The target was a DUF2188 domain-containing protein.

Target sequence: MAKYDVYKDGEGDWTIVPEGQKIVAPVDVIAMNGAAAETLADVQRIATTKRAGFEANRTHVKSQAVVNRFGPYELAGTIEV

Starting antibody Fv, numbered sequentially along each of VH and VL: VH: QVQLVQSGAEVKKPGSSVKVSCKASGGSISDYTISWVRQAPGQGLEWMGWIIPILGTTNYAQKFQGRVIITADESSNTAYMELNSLKSEDTAVYYCAKGRGEVTIGIPGPLPFDFDIWGQGTMVTVSS VL: DIVLTQTPLSLPVSLGDQASISCRSSQSVDVFNPSGSVHWYLQKPGQSPKLLIYKVSRRFSGVPDRFSGSGSGTDFTLKISRVEAEDLGVYFCSQADPSLRVTFGAGTKLELK

This is the structural model for those sequences.
């Protein structure tokens, strides 16, 4: 099982990165719609039950301007998938 | 701040076409999602389609496929919506609207469909 | 295409009342695409719609804190804690589907009793 740090972004969506990864470009992230998951527990449940979709939605962000645009990022905790 | 100013009211006959313009100021139209939304008298809002000029892409509501053409002209900072084969039920106010955030080419991220700036609306009346 | 069902279609109130408007989607929001969120607009007579709430619960600039949004999945709610005269009008919800086609609800008219 892999561990991930889960952040709430400035738009109210979830930005999920490998445990210990800083949100500094270049960075690989998994986005989760805040309208689908209200809490960290929801994020954990969805990542587990939709694991293939979760893993397939890894996105490479090359630009720090894009990272900054969706900030600030507030750490909500960790999940294990 | 971005502003969207639309062309004036039009009266059209059935079977003809209309082309409504939406000129942006305070920002480049290329950087936004631009949607067209219409409202028949006394009715709700009906999304027709969007253009994202920097991506070179359009998307249309299934109802309007084949009748609507949405374009953008970067040099005039203007988006256009053309509706063909007009019928009396196309009588409506037509709005252009932009998504709240910018779209950047080559950088993945959510596309904004929360319409924060709307044009003033263009009345199109279709009558014989 | 998504169908957004708003209830009620007409909501008569007295000034100072709490109001609650429901938006139910025929299709859950796209879990891995934040572009598919739910938004709320107010349209006053003779005006263009105005954005009130974006991304379920975030108040747009200048929107008073008596407006709040909540919900997830298929069920979303707009609440007004104390209705004022300037709040009267028609409220619309919107959602983009996985193909990024946008749908509006039919609207809820907030009007005086």
């Amino acid at each position: 099982m892999a561990k991930y740090d889960v952040y709430k972004d400035g738009e109210g969506d979830w930005t999920i990165v490998p445990e210990g990864q800083k949100i500094v470009a270049p960075v690989d992230v998994i986005a989760m719609n805040g309208a689908a998951a209200e809490t960290l527990a929801d994020v954990q449940r969805i990542a587990t039950t939709k694991r293939a979709g979760f893993e397939a939605n890894r996105t490479h962000v090359k630009s720090q301007a894009v990272v900054n645009r969706f900030g600030p990022y507030e750490l909500a905790g960790t999940i294990e998938v | 701040q971005v502003q969207l100013v639309q062309s004036g009211a039009e009266v059209k006959k059935p079977g003809s076409s209309v082309k409504v313009s939406c000129k942006a100021s305070g920002g480049s139209i290329s950087d936004y999602t631009i949607s067209w939304v219409r409202q028949a008298p006394g009715q709700g809002l009906e999304w027709m389609g969007w253009i994202i000029p920097i991506l070179g892409t359009t998307n249309y509501a299934q109802k309007f496929q084949g009748r609507v053409i949405i374009t953008a002209d970067e040099s005039s900072n203007t988006a256009y919506m053309e509706l063909n084969s007009l019928k009396s039920e196309d009588t409506a106010v037509y709005y252009c609207a932009k998504g709240r955030g910018e779209v950047t080419i080559g950088i993945p991220g959510p596309l904004p469909f929360d319409f924060d700036i709307w044009g003033q609306g263009t009345m199109v009346t279709v009558s014989s | 295409d998504i169908v957004l069902t708003q209830t009620p279609l007409s909501l008569p109130v007295s000034l100072g009342d709490q109001a609650s408007i429901s938006c139910r989607s025929s299709q859950s929001v796209d879990v891995f695409n934040p572009s598919g969120s739910v938004h709320w607009y107010l349209q006053k007579p003779g005006q263009s719609p105005k954005l009130l709430i974006y991304k379920v619960s975030r108040r747009f600039s200048g929107v008073p804190d008596r407006f709040s949004g909540s919900g997830s999945g298929t069920d979303f709610t707009l609440k007004i804690s104390r209705v004022e005269a300037e709040d009267l009008g028609v409220y619309f919800c919107s959602q983009a589907d996985p193909s990024l086609r946008v749908t509006f609800g039919a609207g809820t008219k907030l009007e005086l009793k």

Nothing was measured experimentally; all structures and binding effects are computational predictions.

VL p.Val31Pro: predicted binding held steady versus the baseline, the best design so far. In CDR-L1, VL Val31 had formed a main-chain hydrogen bond with target Asn33 and rested against target Ala36. Proline kept both interactions and also reached target Ile46 and Lys50. The extra packing brought no clear benefit, and the edit was set aside.

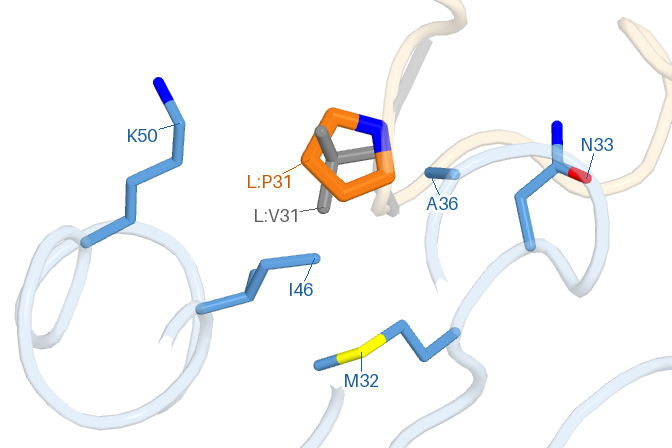
VL p.Val31Pro, with the old side chain in gray, the new one in orange, and target Met32, Asn33, Ala36, Ile46 and Lys50 in blue. Each close-up shows one of several predicted models, with close polar atoms joined by dashes; a bond that most other predictions lack is treated as absent in the text.

VH p.Pro112Thr seemed to diminish predicted affinity sharply. This CDR-H3 proline had no lasting contact with the target, and the variant could not be placed reliably, so contacts offered no explanation. Removing the ring may have changed the loop's shape in this sequence context. The baseline stood.

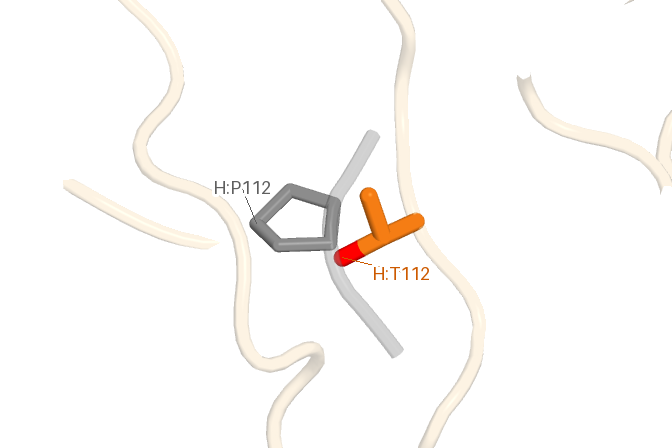
VH p.Pro112Thr, with no target residue near enough to be shown.

The combined substitution VH p.Thr104Val + VH p.Gly106Asp + VH p.Pro110Ala + VL p.Val31Pro enhanced predicted affinity for the target. In CDR-H3, VH Thr104 had only grazed target Arg69, whereas valine settled against target Val66 and Phe70, a hydrophobic helix surface suited to a nonpolar side chain. VH Asp106 brushed target Thr59, Ser63 and Val66, where glycine had made no regular contact. VH Ala110 gave up the proline's contact with target Phe70, while VH Ile107 gained one. VL Pro31 kept its hydrogen bond and added target Ile46, although a few contacts elsewhere lapsed. No single edit could be credited, and all four entered the baseline.

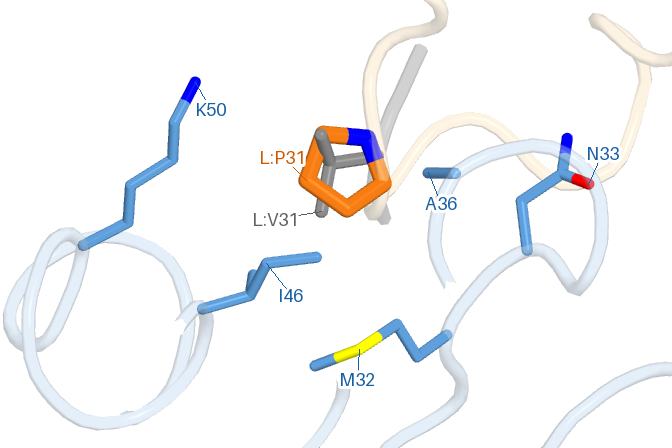
VL p.Val31Pro in the combined variant, beside target Met32, Asn33, Ala36, Ile46 and Lys50.

Following VL p.Ser37Ala, the target was predicted to be bound far worse than by the baseline. The CDR-L1 serine had lain at the edge of target Asn33 and Ala35, and alanine kept only the faint contact with Asn33. So small a change hardly explained the loss; the serine hydroxyl may instead have helped to organize the loop. Serine was retained.

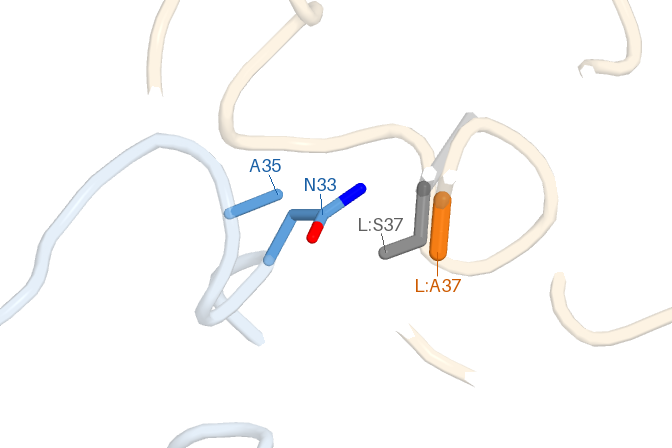
VL p.Ser37Ala beside target Asn33 and Ala35.

With VL p.Lys55Gly in place, the modelled target was engaged about as well as by the baseline. The CDR-L2 lysine had lain against target Glu11 and formed a salt bridge with target Asp13, while glycine merely skimmed target Glu11 and Gly12. VL Tyr54, however, gained a contact with target Glu11 and a hydrogen bond to the backbone of target Gly10, and VH Ala110 met target Phe70. These gains may have offset the lost charge pair. The edit was not adopted.

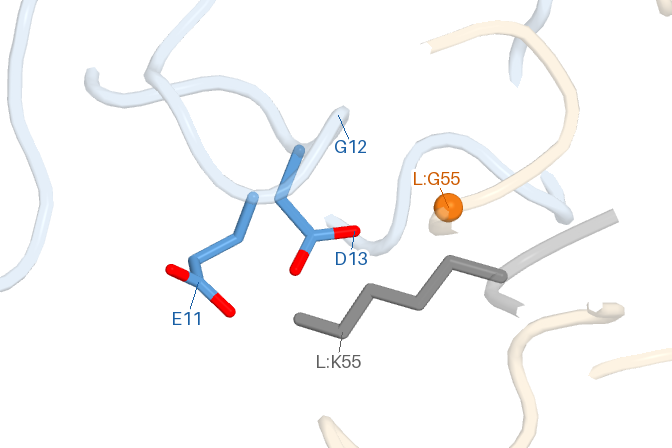
VL p.Lys55Gly beside target Glu11, Gly12 and Asp13.

VH p.Pro112Thr, now on the four-edit background: predicted binding improved over the baseline. Neither residue made a lasting target contact, and the contacts of VH Val104 with target Phe70 and VL Arg58 with target Glu11 were lost, so the interface did not explain the gain. Because the same edit had earlier been strongly unfavorable, its effect probably depended on the surrounding CDR-H3 sequence, which had since changed at three positions. Threonine joined the baseline.

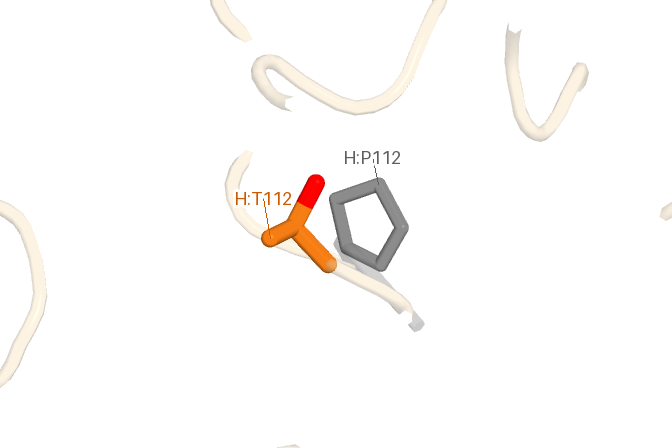
VH p.Pro112Thr on the four-edit background, with no target residue close enough to appear.

VL p.Pro31Arg appeared to diminish predicted affinity greatly. Proline had hydrogen-bonded through its main chain to target Asn33 and fitted among target Ala36, Ile46 and Lys50; with arginine, no dependable complex emerged. Since valine and proline had both been accommodated, the site probably suited a compact nonpolar residue better than a long, positive one near a target lysine. Proline stayed.

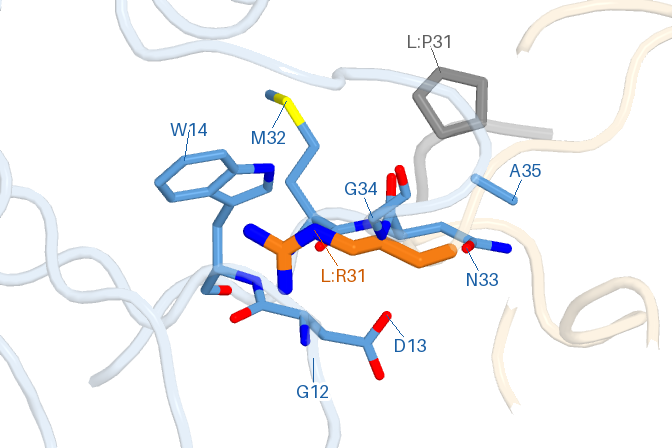
VL p.Pro31Arg overlaid on the baseline's pose, near target Gly12, Asp13, Trp14 and Met32 through Ala35.

The VH p.Arg100Pro substitution reduced predicted affinity for the target. The CDR-H3 arginine had formed a salt bridge with target Glu11, and proline made no persistent contact. VL Arg58 regained its contact with that glutamate, but VH Val104 lost target Val66. The missing charge pair was a plausible cause, perhaps compounded by proline's constraint on the backbone. Arginine was kept.

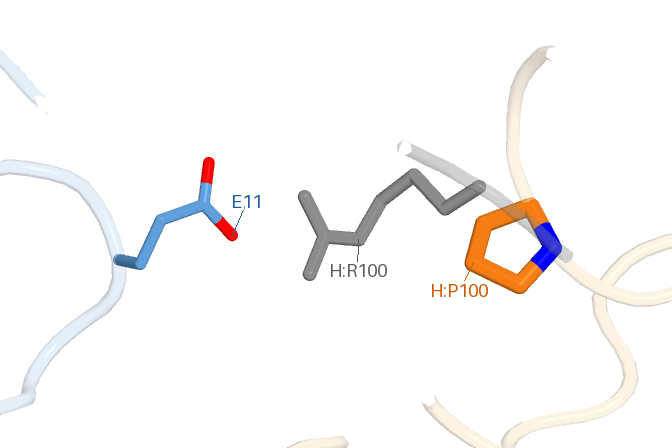
VH p.Arg100Pro beside target Glu11.

Following VL p.Ser37Pro, the target was expected to be bound much worse than by the baseline. Proline pressed against target Asn33 and Ala35, which serine had only brushed, and VL Phe32 gained target Met32, while VL Val56 lost target Ala35. Closer packing was evidently not enough. Like alanine, proline lacked a hydroxyl, consistent with serine having a structural role in CDR-L1. The edit was dropped.

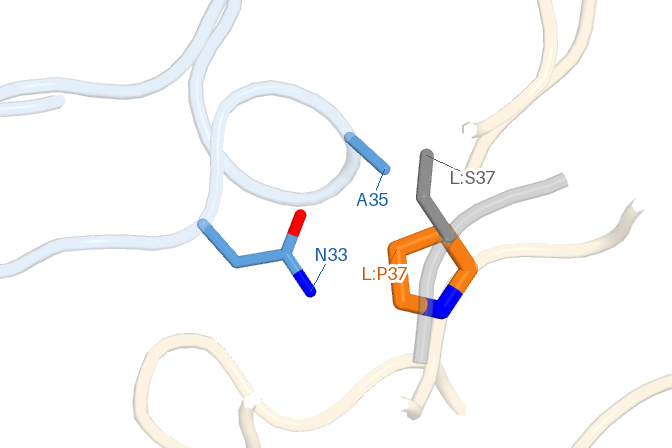
VL p.Ser37Pro beside target Asn33 and Ala35.

With VL p.Asn33Leu in place, the target was predicted to be engaged about as well as by the baseline. This CDR-L1 residue hydrogen-bonded to the target's own Asn33 through its backbone, and leucine preserved the bond, which probably explained why the side chain could be exchanged. Renewed contacts of VH Val104 with target Phe70 and VL Arg58 with target Glu11 gave no clear advantage. The baseline was unchanged.

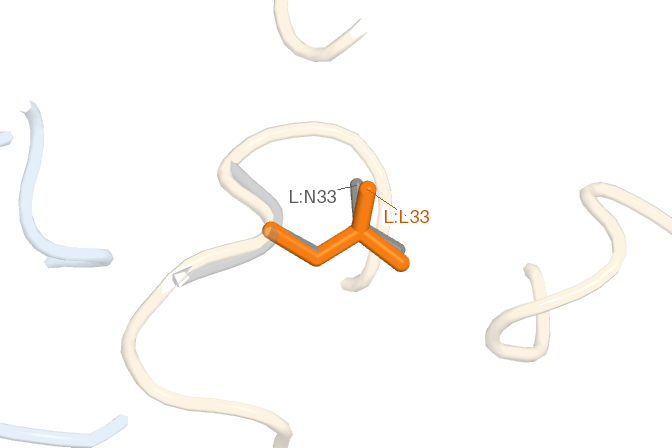
VL p.Asn33Leu, with no target residue within drawing range.

VL p.Val29Asp: computed binding deteriorated severely versus the baseline. The CDR-L1 valine had nestled against target Asn33, Ala35 and Ala36, and aspartate held none of these contacts. The binder shifted on the target, with VL Phe32 gaining target Met32 and VH Glu102 losing its backbone hydrogen bond to target Arg69. A carboxylate was probably a poor match for the two alanines, whose methyl groups could not compensate it for shedding water. Valine remained.

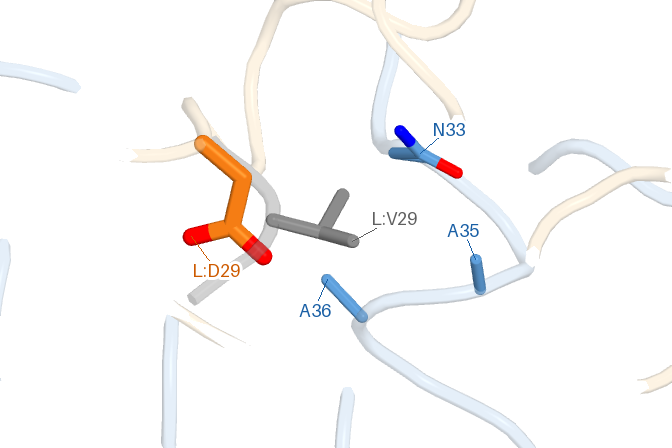
VL p.Val29Asp beside target Asn33, Ala35 and Ala36.

VL p.Asp30Gly seemed to lower predicted affinity. The aspartate had made only marginal contact with target Asn33, whereas glycine formed a backbone hydrogen bond to it, so the contacts did not account for the decline. Glycine may have made CDR-L1 more flexible and thus costlier to fix in its bound shape. The edit was not carried forward.

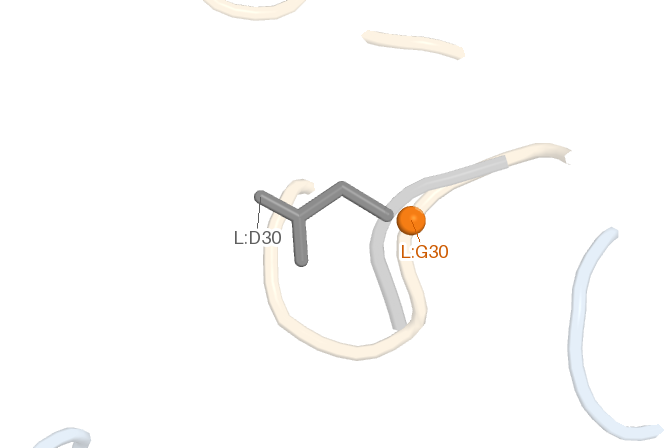
VL p.Asp30Gly, with no target residue sufficiently close to be drawn.

The combined substitution VH p.Arg100Lys + VH p.Gly101Arg + VL p.Gly36Ser + VL p.Ser37Gly greatly reduced predicted affinity for the target. In CDR-H3, VH Lys100 failed to maintain the salt bridge with target Glu11 despite keeping the charge. VH Arg101, replacing a glycine that had grazed target Arg69, paired with target Asp13 and leaned on target Phe70. In CDR-L1, VL Ser36 gained a backbone hydrogen bond to target Asn33, while VL Gly37 lost serine's light contacts. VL Val56 also let go of target Ala35. Blame could not be assigned, although replacing VH Arg100 or VL Ser37 alone had already been unfavorable. None of the four was kept.

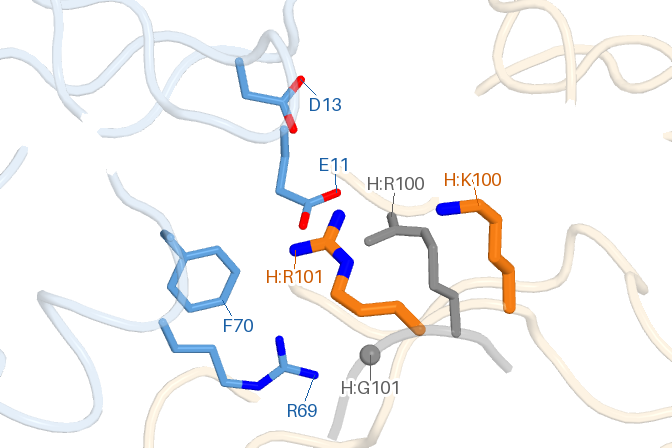
VH p.Arg100Lys + VH p.Gly101Arg beside target Glu11, Asp13, Arg69 and Phe70.

Following VL p.Gly36Thr, the target was predicted to be bound better than by the baseline. The CDR-L1 glycine had scarcely reached target Asn33, whereas threonine formed a hydrogen bond with it, and VL Arg58 recovered its contact with target Glu11. A small hydroxyl-bearing side chain plausibly suited the asparagine amide, and its branching may also have steadied the loop. The earlier serine at this position had come with three other edits and offered no clean comparison. Threonine entered the baseline.

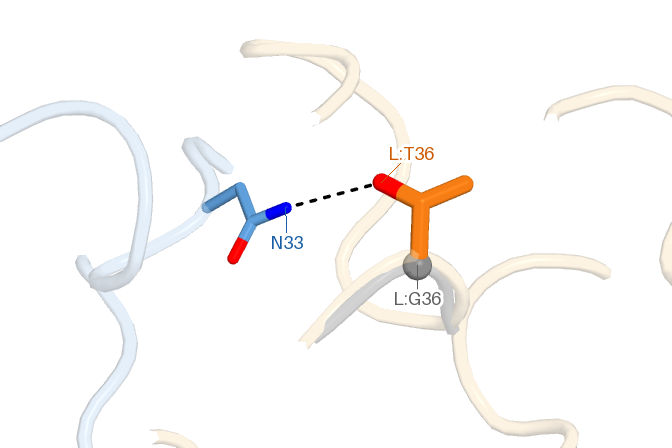
VL p.Gly36Thr beside target Asn33.

With VH p.Ala110Val + VL p.Val29Tyr + VL p.Asn33Tyr + VL p.Ser37Phe in place, the target was predicted to be engaged far worse than by the baseline. Beforehand, VH Ala110 had touched target Phe70, VL Val29 had covered target Ala35 and Ala36, VL Asn33 had hydrogen-bonded to target Asn33, and VL Ser37 had lain lightly against target Asn33 and Ala35. The variant gave no trustworthy arrangement from which to read new contacts. Three added aromatic rings may have overcrowded CDR-L1, but no edit could be singled out, and all were discarded.

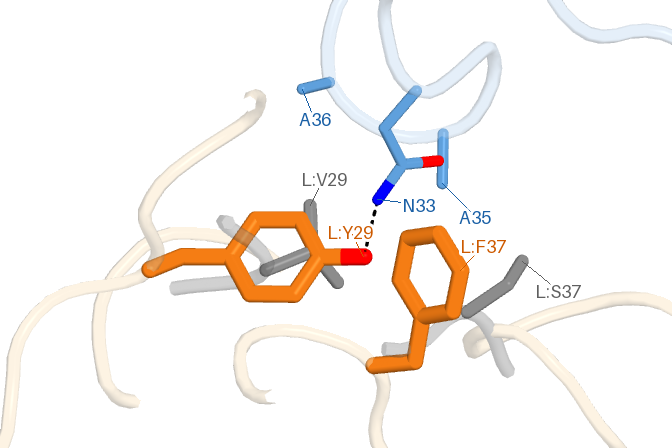
VL p.Val29Tyr + VL p.Ser37Phe beside target Asn33, Ala35 and Ala36.

The best design overall carried VH p.Thr104Val + VH p.Gly106Asp + VH p.Pro110Ala + VH p.Pro112Thr + VL p.Val31Pro + VL p.Gly36Thr. It was predicted to bind far better than the starting Fv, with a confidently modelled interface.

Final sequence: VH: QVQLVQSGAEVKKPGSSVKVSCKASGGSISDYTISWVRQAPGQGLEWMGWIIPILGTTNYAQKFQGRVIITADESSNTAYMELNSLKSEDTAVYYCAKGRGEVVIDIPGALTFDFDIWGQGTMVTVSS VL: DIVLTQTPLSLPVSLGDQASISCRSSQSVDPFNPSTSVHWYLQKPGQSPKLLIYKVSRRFSGVPDRFSGSGSGTDFTLKISRVEAEDLGVYFCSQADPSLRVTFGAGTKLELK

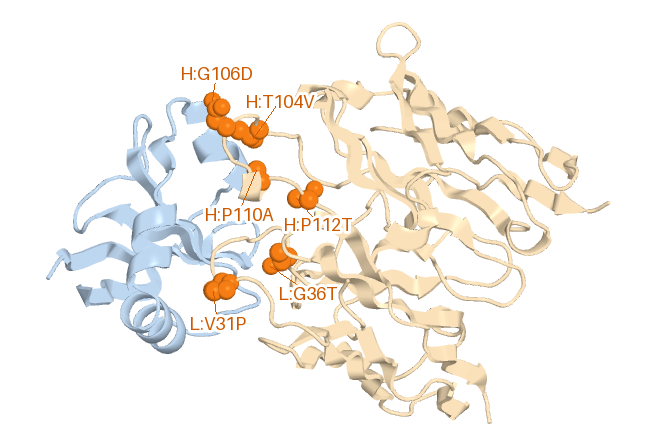
The final complex, with the target in pale blue, the binder in pale orange, and side chains that differ from the start as orange spheres.

The predictions favored a CDR-L1 fitted closely around target Asn33, with hydrogen bonds from the backbone at VL positions 30, 31 and 33 and from a small polar side chain, threonine, at VL 36. They favored compact nonpolar residues at VL 29, against target Ala35 and Ala36, and at VL 31, along with serine at VL 37 and aspartate over glycine at VL 30. The aromatic VL Phe32 lay against target Ile46, Lys50, Gly53, Phe54 and Asn57, although it was never varied.

At the target's acidic patch, the predictions favored arginine at VH 100 opposite Glu11, whereas the salt bridge from VL Lys55 to target Asp13 appeared dispensable. The target helix bearing Val66 and Phe70 was met by small hydrophobic residues, VH Val104 and Ala110, which arrived as part of a group; threonine at VH 112 was favored only once that group was present. The changes to avoid, by these predictions, were aspartate at VL 29, arginine at VL 31, replacement of VL Ser37 or VH Arg100, and probably several bulky additions to CDR-L1 at once.